# Designing a minibinder against a Bacillales flavodoxin

Target, flavodoxin from Bacillales: MTHTIYIVLTKTGTLLSKAIGMYTGKEMNHASIAFDEGLFEMYSFGRRQLNNPLSGGFLREDAERGLFELADCVIYRCTISHYQYLDMMKIVRYMYWNRNRYKYNFIGLFGVVMQKEVRRERAYFCSQFVATLLKVGGLKVYQNPALMTPHCLAQLPYLEKVFAGKLADYLQGVRAPVMLYG

Starting minibinder: MLEELKEILEAIAKNDDKALSAGGKAGLEYFEENVEYIKTDEEIDSLAEVIFDKFVDAVKKNQ

All structures and binding outcomes here came from computation, and none was measured.

## Binder helix 3 and the target's R47 and F110

The first variant, E4→N, D45→E, E49→P and F52→A, was predicted to be severely damaging. It gave no reliable complex. Binder F52 had lain against target F106, L109 and F110, while E49 formed a salt bridge with target R47. Alanine probably left a cavity, and proline may have distorted helix 3.

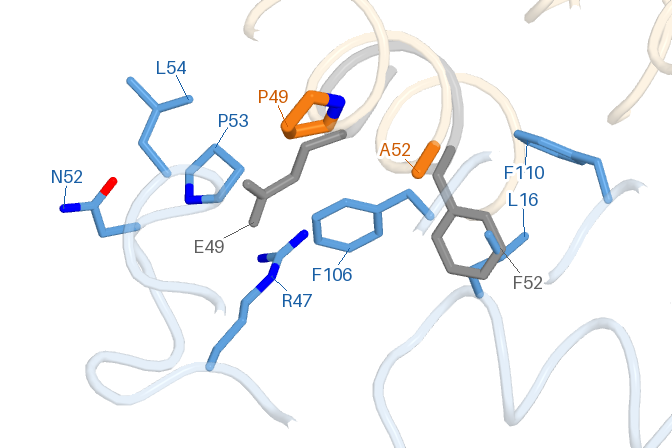
F52→A and E49→P near target R47, F106 and F110, with old side chains gray, new ones orange and target residues blue. Each close-up shows one of several predicted models, with close polar atoms joined by dashes; the discussion ignores those that don't recur across predictions.

E4→Q, L20→A and E49→K together were also predicted to be very damaging, with no convincing placement. Lysine would bring a positive charge toward target R47, although shortening binder L20, which touched target Y23, could have contributed.

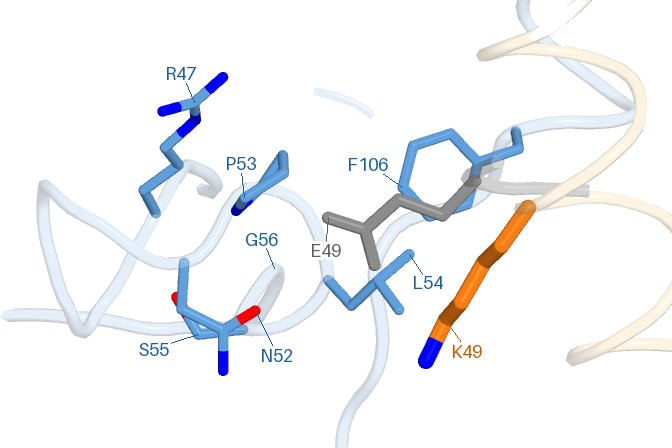
E49→K with target R47, P53 and F106.

Heavy damage was likewise predicted for L5→M, E49→Q, I51→M and F52→Y. The binding mode became uncertain. Glutamine lacked the charge for pairing with target R47, and tyrosine added a hydroxyl to a largely nonpolar contact.

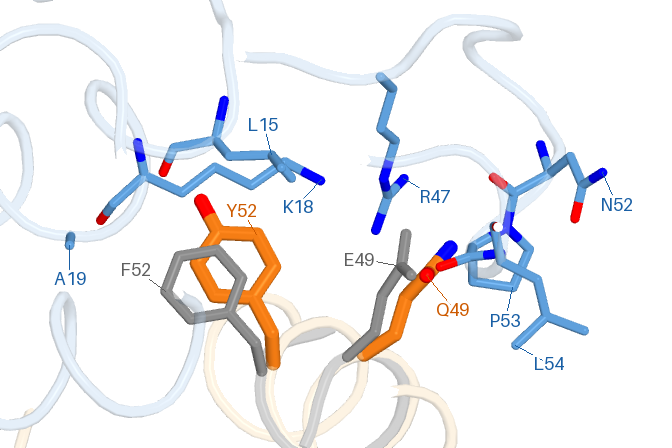
F52→Y and E49→Q, laid onto the earlier design's pose, with target K18, A19 and R47.

## The surface around target F110 and M114

I12→D alone was predicted to be highly damaging. Binder I12 had rested on target F110 and M114, and with aspartate no dependable complex emerged. Burying a carboxylate against nonpolar side chains costs it its hydration, a likely explanation.

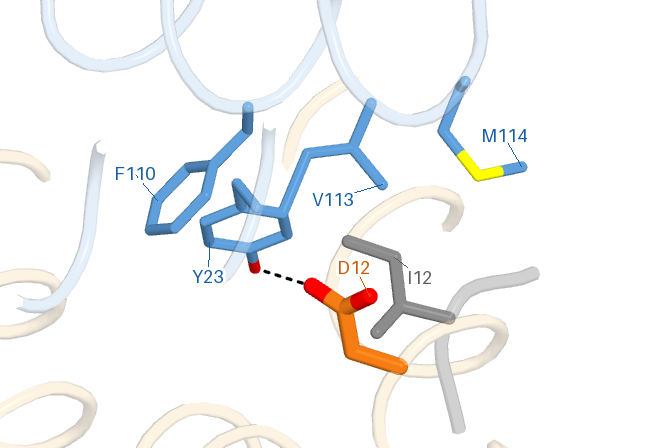
I12→D with target F110, V113 and M114.

Combining L5→I, L20→M, I51→Y and F52→W was predicted to be strongly damaging. The binder had no well-defined position. I51 had only grazed target F110, and enlarging it along with its neighbor may have crowded the site, but no substitution was isolated.

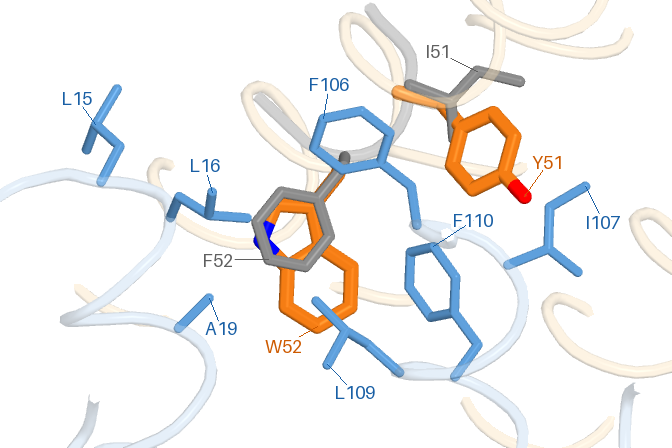
F52→W and I51→Y with target F106, L109 and F110.

N15→H, F52→W and F55→Y were predicted to be highly advantageous, and this variant became the parent sequence. Binder W52 kept the contacts with target F106, L109 and F110 and reached L16 and I20. Y55 stayed against F110 and added a hydrogen bond to the backbone of target A19, which phenylalanine's side chain cannot make. Binder H15 brushed target M114, and I12 gained V113. Fuller packing and the new bond plausibly helped, though the credit could not be divided. Tryptophan alone seemed unlikely to explain the previous failure.

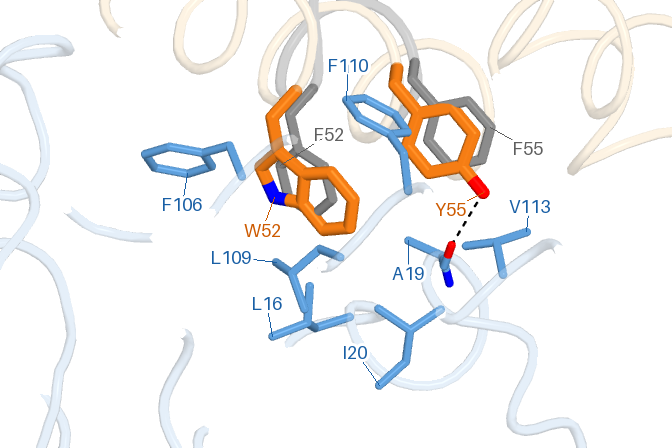
F52→W and F55→Y with target A19, I20, F106 and F110.

I51→L was predicted to be advantageous and was carried forward. Both side chains sat against target F110, so the contacts did not explain the gain. Leucine's greater preference for helices may have played a part.

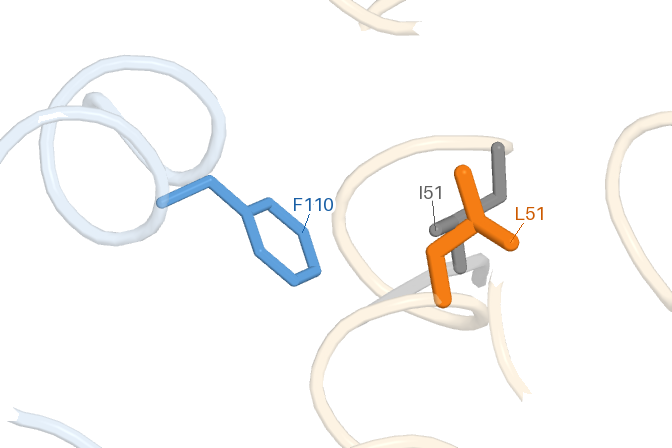
I51→L beside target F110.

## Binder helix 1 and its neighbors across the nonpolar patch

The prediction for M1→I, L5→E, I8→L and K60→T was severe damage. No trustworthy complex remained. Binder L5 had covered target I107 and F110, making a charge there the leading suspect among these substitutions.

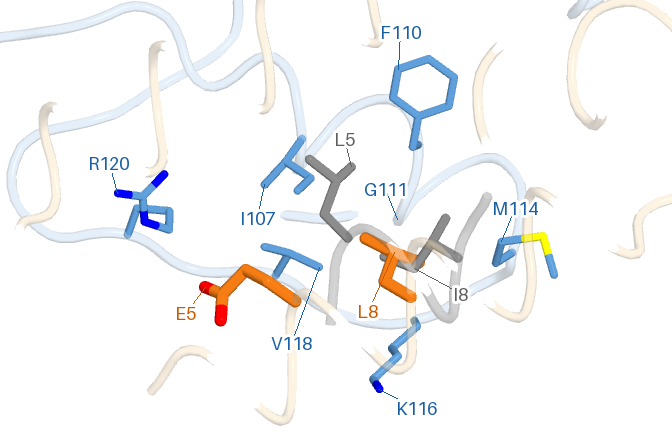
I8→L and L5→E with target I107, F110 and K116.

A11→G was predicted to be tolerated, with essentially no change, and the parent sequence was kept. Glycine only skimmed target M114, where alanine had packed, and binder H15 lost its hold on that residue. These contacts apparently contributed little.

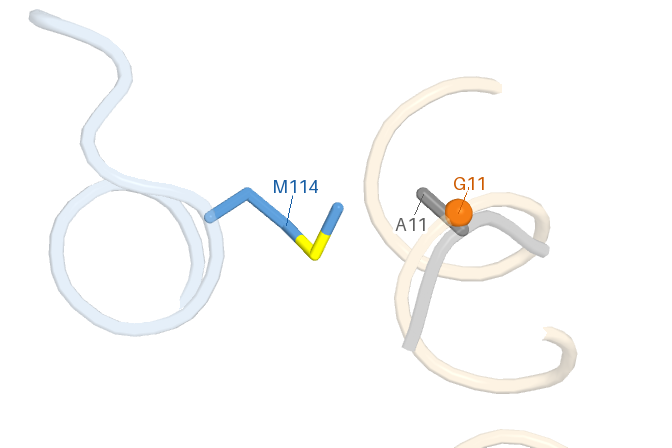
A11→G beside target M114.

L51→Q on its own was predicted to be very damaging. The model could no longer place the binder with confidence. Glutamine is close to leucine in size but polar, suggesting that the spot against target F110 needed a hydrophobic side chain.

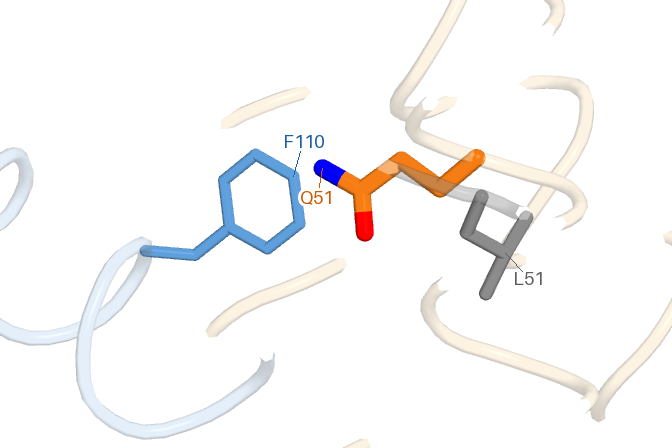
L51→Q beside target F110.

H15→I, A48→F, W52→H and D53→E were predicted to be strongly damaging as a group. No reliable binding mode was found. Smaller, more polar histidine probably could not fill the place of binder W52 among target L15, I20, F106, L109, F110 and V113. Phenylalanine may also have crowded target I107, where A48 had fitted.

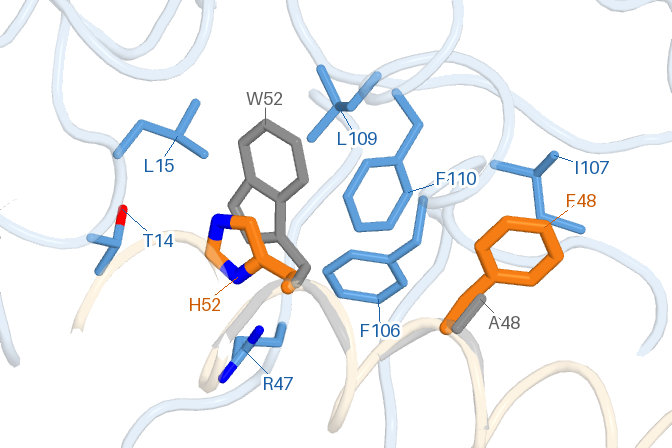
W52→H and A48→F, laid onto the earlier design's pose, with target F106, I107 and F110.

Severe damage was also predicted for L5→T, A11→P, A19→V and D53→E. The complex was again uncertain. Threonine offered less nonpolar surface to target I107 and F110, proline could have broken helix 1, and the longer glutamate may have shifted the salt bridge with target R47.

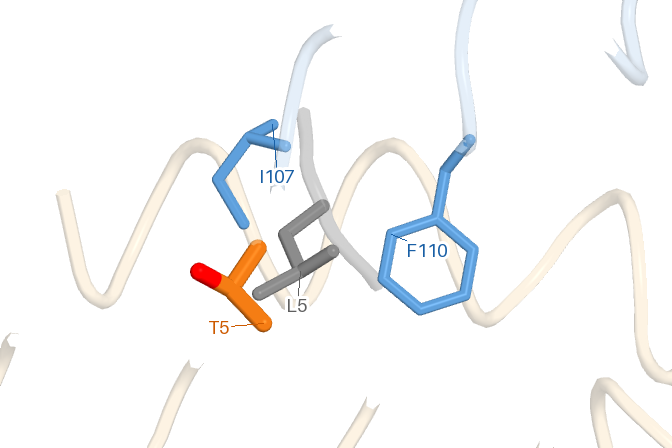
L5→T with target I107 and F110.

## The charged rim and the patch beside it

A19→M, L20→A and E49→M were predicted to be highly damaging. Binder M49 still lay against target R47, P53 and F106 but could not form the salt bridge. Binder residue 20 lost contact with target A19, and the new methionine at binder position 19 found no steady partner. Binder E4 and Y55 also lost target V118 and V113, respectively. The missing charge was one plausible cause among several.

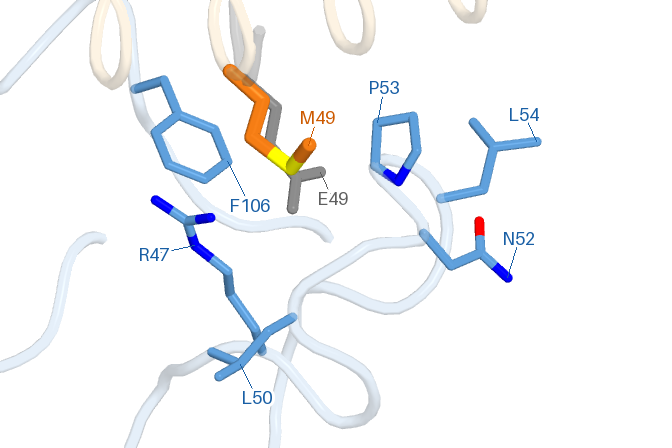
E49→M with target R47, P53 and F106.

I8→L, A11→G, G27→A and E29→K were predicted to be advantageous, giving a new parent sequence. Binder L8 retained target F110 and K116 and extended to G111 and M114, while G11 and H15 loosened from M114. Since A11→G alone had been neutral, broader packing by leucine was a reasonable explanation. However, A27 and K29, which made no steady target contact, could have helped by stabilizing helix 2.

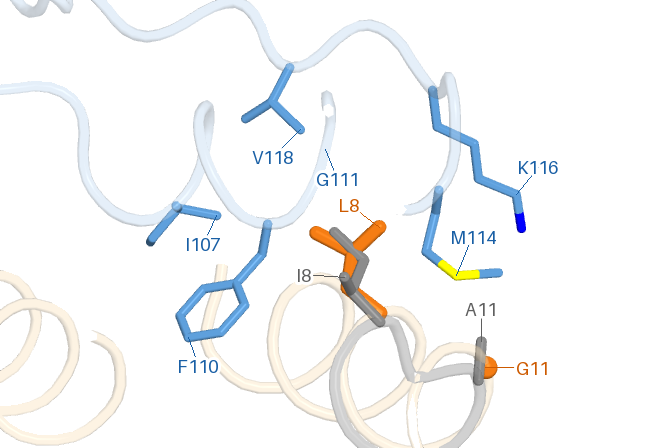
I8→L and A11→G with target F110, G111, M114 and K116.

L8→E, D45→E and Y55→M were predicted to be very damaging. They left no credible placement. Glutamate at binder position 8 put a charge by target F110 and M114, and methionine could not reproduce tyrosine's hydrogen bond to target A19. Lengthening binder D45 may also have disturbed its salt bridges with target K103 and R120.

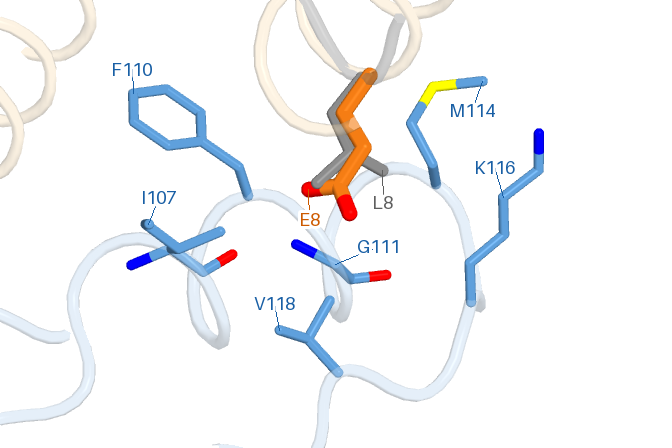
L8→E, laid onto the earlier design's pose, with target F110, M114 and K116.

For M1→D, D45→Q, A48→F and E49→I, the predicted effect was strongly damaging. Binder D1 paired with target R120, and F48 contacted F106 and I107. However, the salt bridges from binder positions 45 and 49 disappeared, and W52 lost target I20 and F106. New contacts, including binder V56 and K60 against target M22, apparently did not compensate.

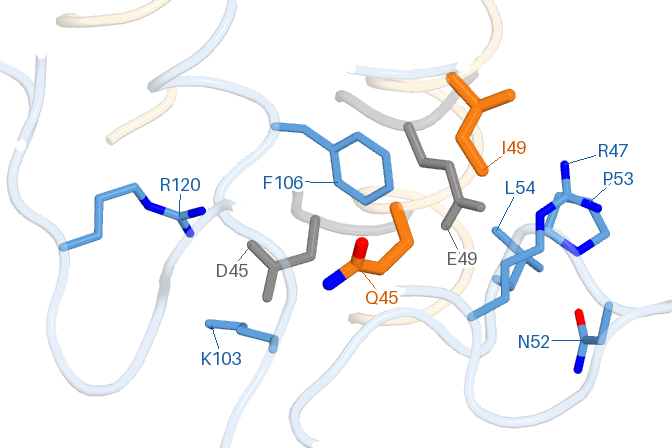
E49→I and D45→Q with target R47, K103, F106 and R120.

I12→L, S46→N, A48→G and E49→L were predicted to be damaging, though less severely. Binder L12 kept isoleucine's partners, and N46, like serine, only grazed target L54. G48 sat loosely by target I107, while L49 lay on P53, L54 and F106 without the bridge to R47. Binder L8, L20 and W52 also lost contacts. The lost charge and a more flexible helix 3 were both possible causes.

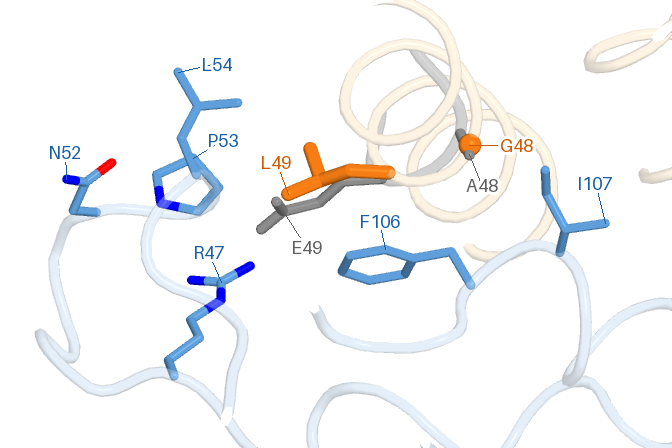
E49→L and A48→G with target R47, P53, F106 and I107.

## What the target wants from a binder

The best design carried I8→L, A11→G, N15→H, G27→A, E29→K, I51→L, F52→W and F55→Y. It had a confidently modelled interface and was predicted to bind far better than the starting design.

Its sequence: MLEELKELLEGIAKHDDKALSAGGKAALKYFEENVEYIKTDEEIDSLAEVLWDKYVDAVKKNQ

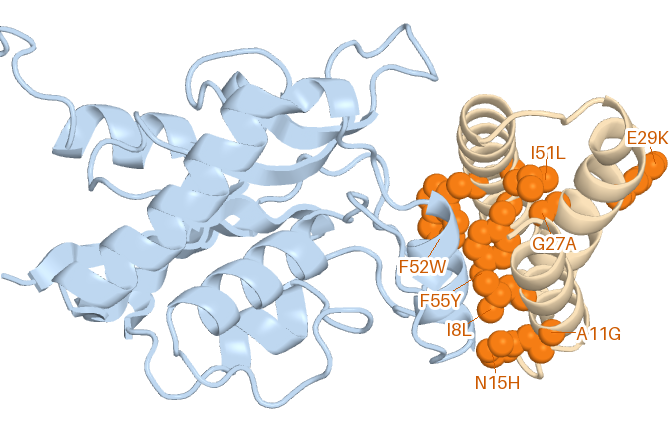
The whole final complex, with the target pale blue, the binder pale orange and side chains that differ from the start as orange spheres.

The predictions favored a hydrophobic face centered on target F110, built from binder L5, L8, L9, I12 and L51, with a small alanine at 48 against target I107. They favored large aromatics beside it: W52, which in the best design also hydrogen-bonded to the backbone of target L15, and Y55, bonded to that of target A19.

At the rim they favored acidic residues, with binder D45 facing target K103 and R120, and E49 and D53 facing R47. Every variant that replaced E49 fared worse, although each carried other substitutions too.

The clearest things to avoid, each tested alone, were a charge at binder position 12 and a polar side chain at 51. Combined variants also argued, less directly, against charges at 5 and 8, a smaller residue at 52, and proline within the helices.